Designing a minibinder for a Bacillota GntR family regulator

A tryptophan in a loop is the landmark of this site on a GntR family transcriptional regulator from Bacillota. Around it lie helices bearing both hydrophobic and charged side chains. The binder is a three-helix protein of 68 residues. All structures and changes in binding described here are computed predictions, not measurements.

Target sequence: MGPSYSAKQYDNNSPIYQQIMDRIRREIVAGDWRAGERVPPVRDLALAFGVNPNTMQRSLAELEREGLLYSERTAGRFITADAARIARVREEMARRLAAEFLRQMAGMGCSAAEVRRLLEQAAVQTPLPDGAGAAQGEKEERETAEGGQPV

Starting binder: MSEPERLRALLRRLREARSKATKRFYLRAIREILEARYGKSGSRVPRGASREYARMFRELFRLERKFR

Computed backbone of the complex, before any changes:
Amino acid sequence: MGPSYSAKQYDNNSPIYQQIMDRIRREIVAGDWRAGERVPPVRDLALAFGVNPNTMQRSLAELEREGLLYSERTAGRFITADAARIARVREEMARRLAAEFLRQMAGMGCSAAEVRRLLEQAAVQTPLPDGAGAAQGEKEERETAEGGQPV
Amino acid sequence: MSEPERLRALLRRLREARSKATKRFYLRAIREILEARYGKSGSRVPRGASREYARMFRELFRLERKFR
Repeated sequence: MGPSYSAKQYDNNSPIYQQIMDRIRREIVAGDWRAGERVPPVRDLALAFGVNPNTMQRSLAELEREGLLYSERTAGRFITADAARIARVREEMARRLAAEFLRQMAGMGCSAAEVRRLLEQAAVQTPLPDGAGAAQGEKEERETAEGGQPV
Repeated sequence: MSEPERLRALLRRLREARSKATKRFYLRAIREILEARYGKSGSRVPRGASREYARMFRELFRLERKFR
């Protein structure tokens, strides 16, 4: 499971509905799905994710059980507005990734000092996402000012 | 359903979508499918894209600018 992180869209290591849940959790935590926003219908999600509707429905039902989604009977399904819950999920996911990384490094015989040095070196060459590929503040500000509201 | 059929269906739903959240979802979904096939494109049509895929990229870029 550890270093064999698959490049395939869906792998055989876990049920597809769990892989969909993991993807949606990551997207919510990253802000691709904004708090309080309406989630598309199951059929549209199934189309986008390339899965059958029953599999999609199972994933969505479980995310509802976890409190990341909620339903309004006549209005549909929504991303939770509970920012604290989203932050807790983000921390849990980050902590799990960190623990798995450390287990793998320990398995290779790396010391704590060696891990720290490697992370410091990697951070210089691969900055953390909040500053790296997105340039998100700059992009959002410029696009809003240029393309914005008039159209 | 074939990939082009999926993309055409998603583009249709994007054009019909009423909320910003729904539009953003379809834009992201379409981009992910196209980039899974051709790699990250930024705002350029990949050189090896077929005519149909090139049209889909151009439509995606146009709609991304419209709905940002």

At the start, the binder's first helix lies against target D44, L47 and A48, while its second crosses the patch around the tryptophan, W33. Each mutant is made from the running best and compared with it.

Problem: What does M56F, in the binder's third helix, do?

Solution: It is expected to enhance affinity, and the mutant becomes the running best. Neither side chain has a steady contact with the target. Elsewhere, binder A36 gains packing against target Q9, and binder R24 loses its salt bridge to target E37. The ring may act indirectly, through the binder's fold, but the contacts do not establish this.

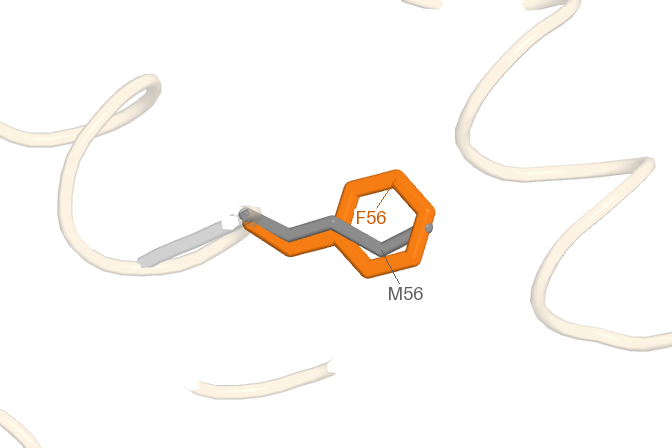
M56F, with the old binder laid onto the new pose, the old side chain gray and the new one orange; target residues, blue in other close-ups, are too distant to be drawn. Only one of the repeated predictions is pictured each time, with dashes for its possible hydrogen bonds; only those that persist from model to model count as bonds in the text.

Problem: How does F25M, in the second helix, fare?

Solution: Predicted binding is reduced, so F25 stays. The phenylalanine packs against target W33, P40, L45, A48 and F49. Methionine reaches most of these but trades F49 for D44, and binder A36 leaves target Q9. A flexible chain probably fills this hydrophobic patch less well than a rigid ring.

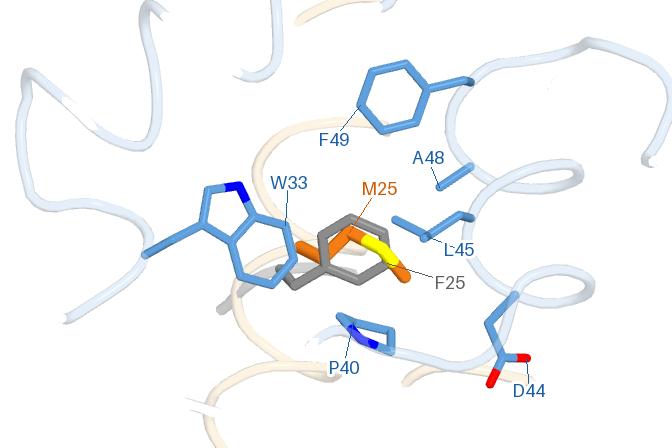
F25M with target W33, P40, D44, L45, A48 and F49.

Problem: What follows from making E32Y and Y38F together in the second helix?

Solution: The mutant is predicted to bind more tightly, and both replacements are carried forward. Binder E32 packs against target R23, while tyrosine packs against both R23 and Q9. Position 38 has no steady target contact either way. The broader reach of Y32 is a plausible cause, although the pair does not separate the two effects.

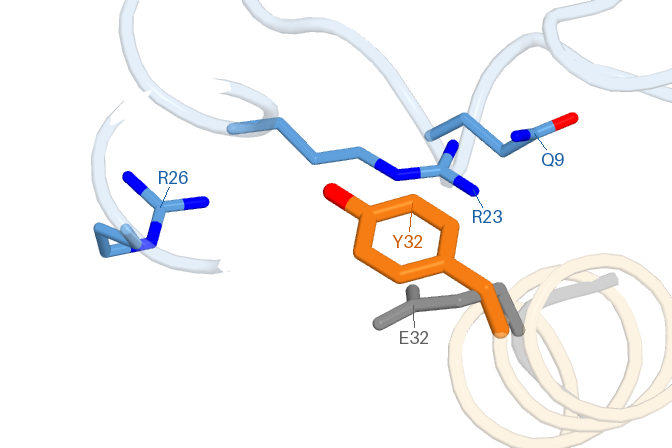
E32Y with target Q9, R23 and R26.

Problem: What happens when Y32F removes that tyrosine's hydroxyl?

Solution: This mutant ranks worse, and Y32 is kept. Phenylalanine still packs against target Q9 and R23, though binder A36 loses contact with target K8. The hydroxyl may suit these polar neighbors, but no hydrogen bond is seen that would explain the difference.

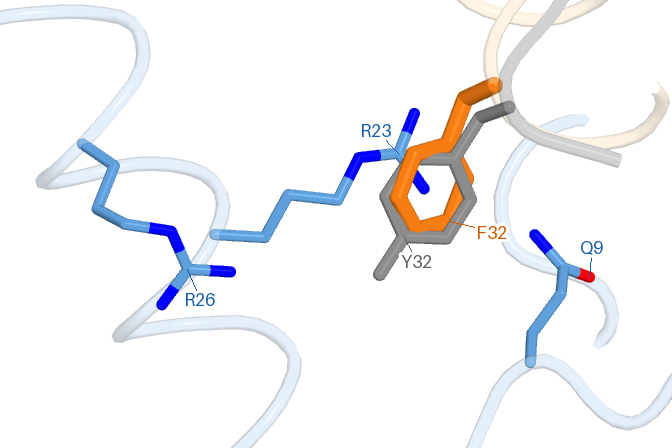
Y32F with target Q9, R23 and R26.

Problem: What is the effect of F67A, near the end of the third helix?

Solution: It is predicted to be advantageous and joins the running best. Neither residue touches the target steadily, but binder R24 regains its salt bridge to target E37. Any benefit is presumably indirect.

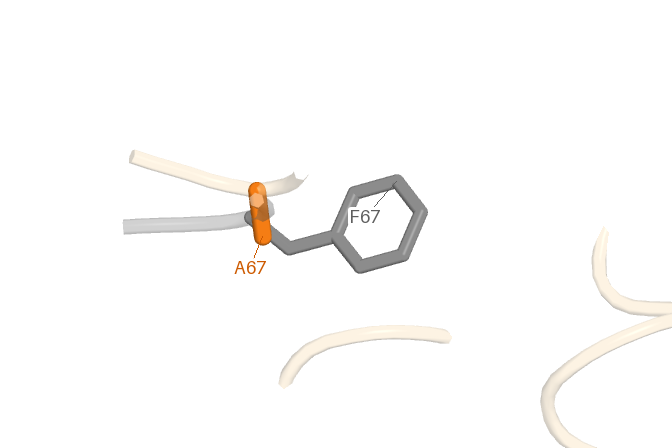
F67A, with no target residue near enough to be drawn.

Problem: How does the binder respond to E3N, early in the first helix?

Solution: The replacement is expected to reduce affinity and is dropped. Position 3 has no steady target contact before or after, and binder Y26 actually gains packing against target D44. The contacts leave the decline unexplained.

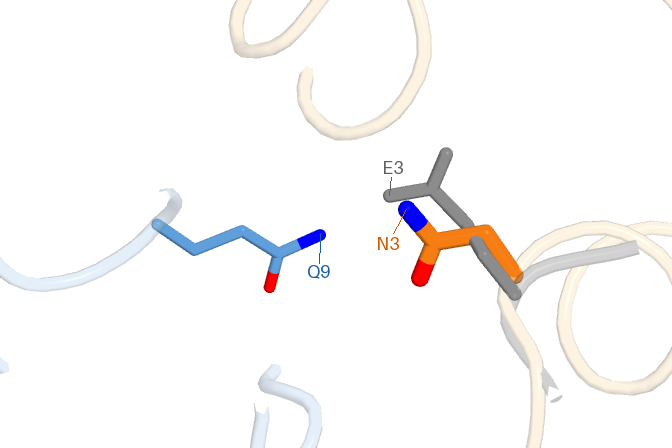
E3N, with the old binder laid onto the new pose, near target Q9.

Problem: What does F25V do in the second helix?

Solution: Predicted binding is greatly reduced, and F25 remains. Where the ring packs against target W33, P40, L45 and A48, valine reaches only W33. The pose shifts, and binder R6 loses contact with target G50. Taken with methionine, this suggests that the patch needs size and shape as well as hydrophobicity.

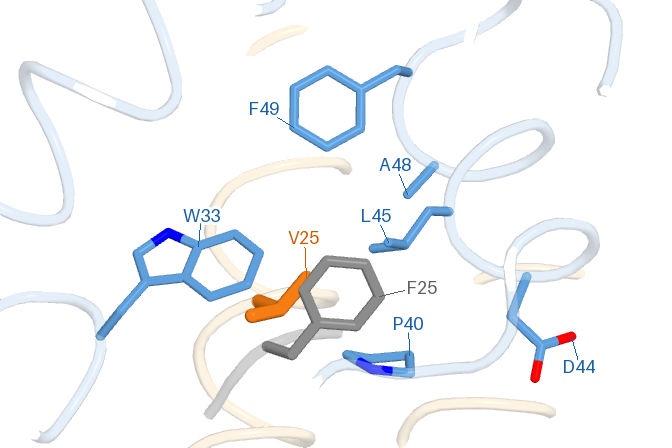
F25V with target W33, P40, D44, L45, A48 and F49.

Problem: What comes of A21N, also in the second helix?

Solution: Predicted binding is essentially unchanged, so the running best keeps A21. Both residues pack against target E37. The amide adds no hydrogen bond, and there appears to be room for it.

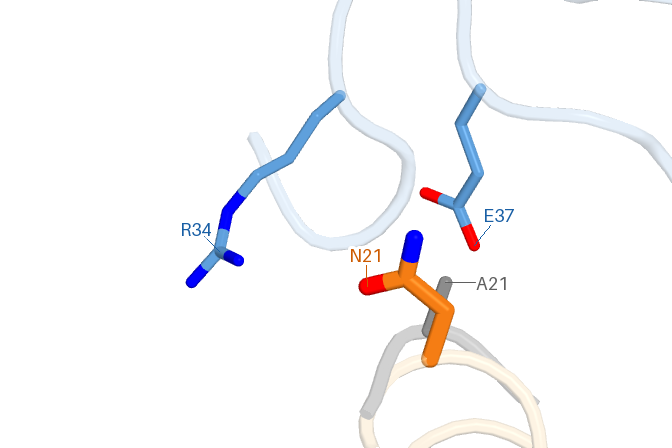
A21N with target R34 and E37.

Problem: How do R6S in the first helix and R28L in the second fare together?

Solution: The mutant ranks far worse and is discarded. In the running best, binder R6 hydrogen-bonds to target Q9 and the backbone of L47 and A48, and packs against L47 and G50. Binder R28 packs against target D32 and hydrogen-bonds to its backbone. The mutant cannot be placed reliably on the target, so its contacts are unknown. Serine is short and leucine has no side-chain donor, making lost hydrogen bonds a likely cause, but neither replacement can be singled out.

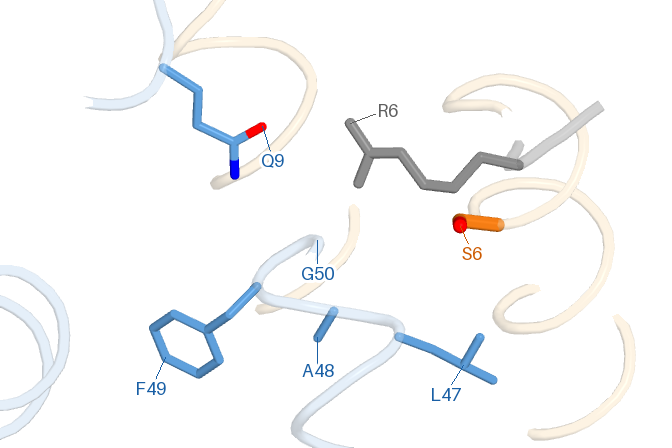
R6S with target Q9, L47, A48, F49 and G50.

Problem: What is the result of R13N, in the first helix?

Solution: It is predicted to be tolerated, with no clear gain, and R13 stays. Arginine forms a salt bridge with target D44 and packs against L47, whereas asparagine only grazes them. That salt bridge apparently contributes little overall.

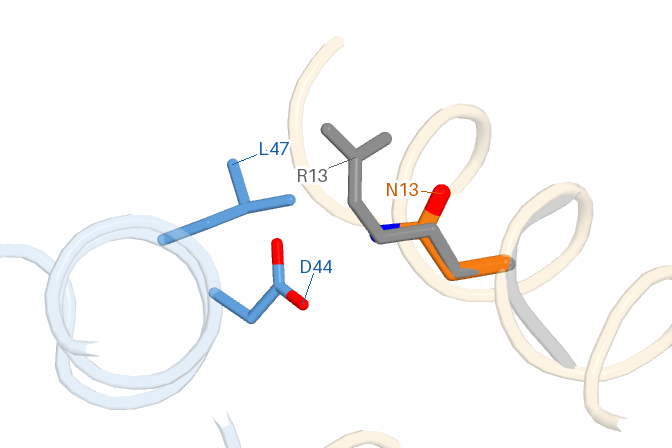
R13N with target D44 and L47.

Problem: What happens when A9L in the first helix is combined with Y26F in the second?

Solution: The mutant ranks about the same, and neither replacement is kept. Binder L9 packs against target L47 as alanine does, while binder R13 loses that contact. Binder F26 packs against target D44 in place of the tyrosine's hydrogen bond. The bond may be dispensable, though the two replacements could be offsetting each other.

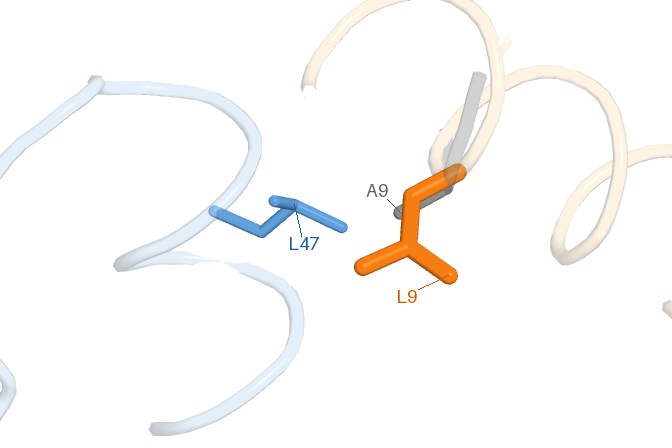
A9L with target L47.

Problem: How does R13E, a charge reversal in the first helix, fare?

Solution: The mutant is predicted to bind more weakly and is set aside. The salt bridge to target D44 and the packing on L47 give way to a carboxylate close to D44. Since neutral asparagine is tolerated, repulsion is a likelier cause than the missing bridge.

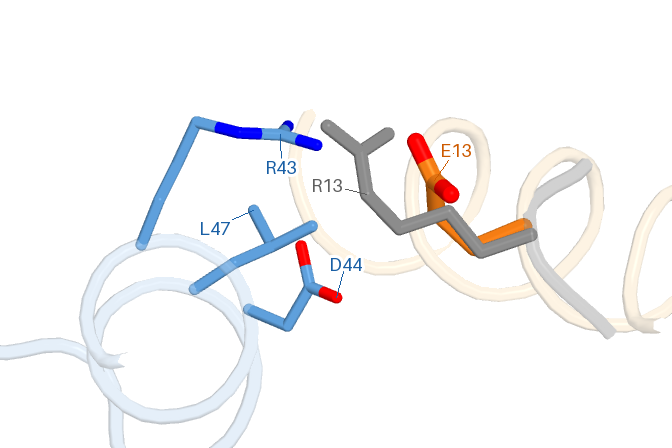
R13E with target R43, D44 and L47.

Problem: What does Y26R do in the second helix?

Solution: It is predicted to be very damaging, so Y26 stays. Arginine exchanges the hydrogen bond to target D44 for a salt bridge and packing. However, the pose shifts, and the first helix loses contacts from binder R6 to target Q9, L10 to A48 and R13 to L47. The new charge pair seems to come at the expense of the wider fit.

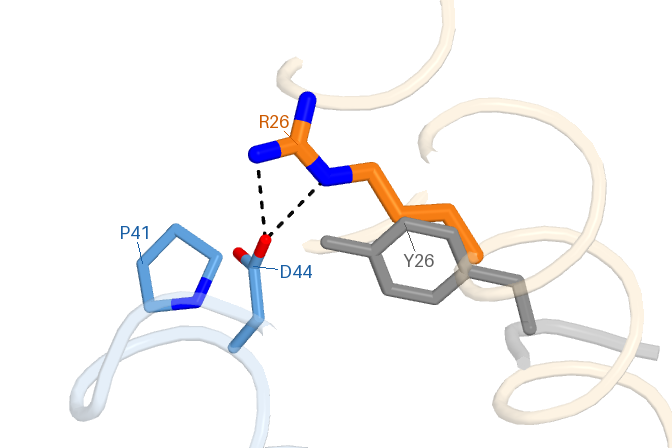
Y26R with target P41 and D44.

Problem: What if Y32E and F38Y restore the starting residues at these second-helix positions?

Solution: Predicted binding falls sharply, and the running best keeps Y32 and F38. Binder E32 replaces packing on target R23 with a salt bridge, but also sits near the like charge of target E27. Position 38 still has no steady contact, and binder R6 loses its hydrogen bond to target Q9. Repulsion and the missing ring may both matter, though the replacements are again inseparable.

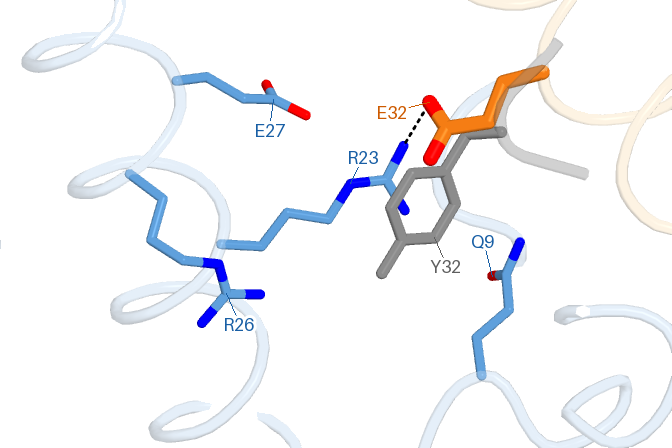
Y32E with target Q9, R23, R26 and E27.

Problem: What is the effect of R28Y, in the second helix?

Solution: It is expected to reduce affinity greatly and is not kept. Tyrosine gives up arginine's backbone hydrogen bond and packing at target D32, instead hydrogen-bonding to E27 and packing against E27 and W33. Some contacts appear elsewhere, but binder R6, A9 and L10 lose links to target Q9, L47 and A48, respectively. Arginine probably suits this acidic area better and helps keep both helices seated.

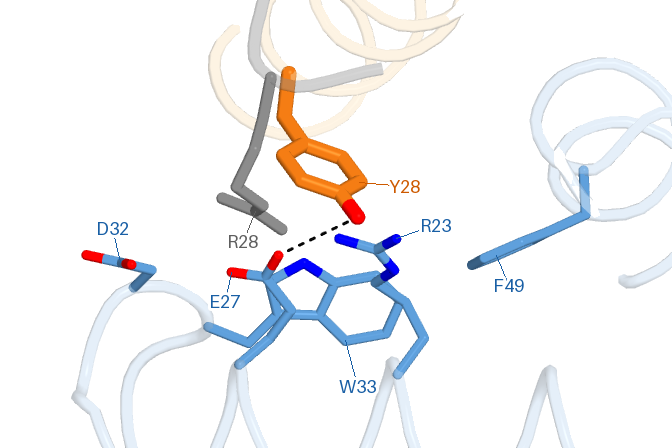
R28Y with target R23, E27, D32, W33 and F49.

Problem: What follows from Y26D, in the second helix?

Solution: This mutant is predicted to bind much more weakly, and Y26 is retained. Aspartate loses the hydrogen bond to target D44 and makes no steady contact, although binder R13 draws closer to D44. A short acid seems ill suited to an acidic partner. Since arginine also ranks poorly and the phenylalanine-containing mutant holds level, the ring may be what matters here.

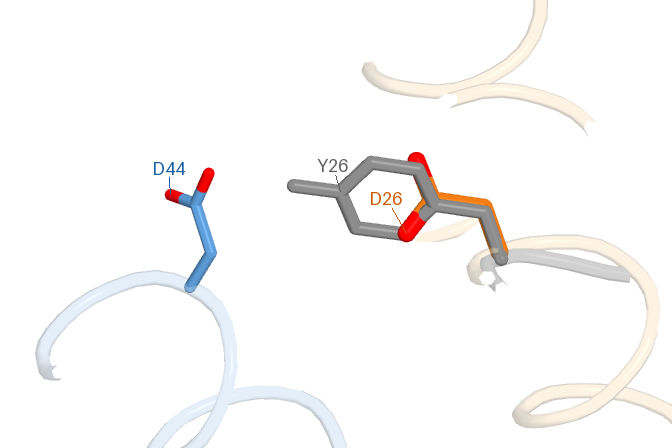
Y26D with target D44.

The best design overall carries E32Y, Y38F, M56F and F67A. It ranks far better than the start, and its interface is modelled with confidence.

Final binder: MSEPERLRALLRRLREARSKATKRFYLRAIRYILEARFGKSGSRVPRGASREYARFFRELFRLERKAR

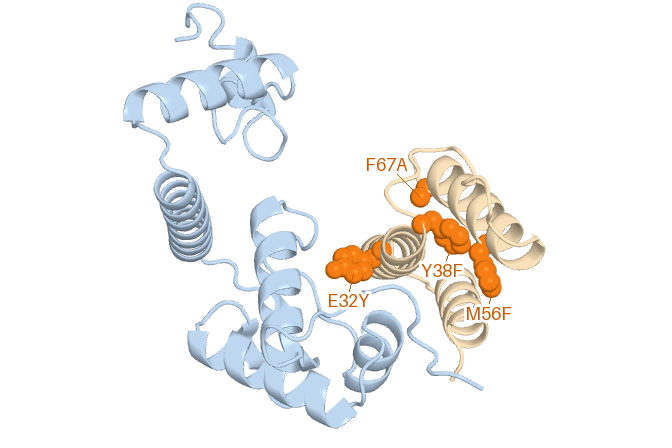
The final complex, with the target pale blue, the binder pale orange and the side chains that differ from the start as orange spheres.

Against this target, the predictions favor a large aromatic at binder position 25, covering target W33, P40, L45 and A48. They favor tyrosine at 32 against target R23, an aromatic at 26 beside target D44, and arginine at 28 for the backbone of target D32. The first helix holds target L47 and A48 through binder R6, A9 and L10, although R6 is tested only in a pair. Binder position 13 accepts arginine or asparagine, and 21 accepts alanine or asparagine. Away from the interface, F56, A67 and E3 are favored for reasons the contacts do not reveal.

The predictions disfavor smaller or flexible side chains at binder position 25, either charge at 26, tyrosine at 28, and acids facing target D44 or, probably, E27. They also caution against accepting a new salt bridge or hydrogen bond when it loosens contacts along the other helix.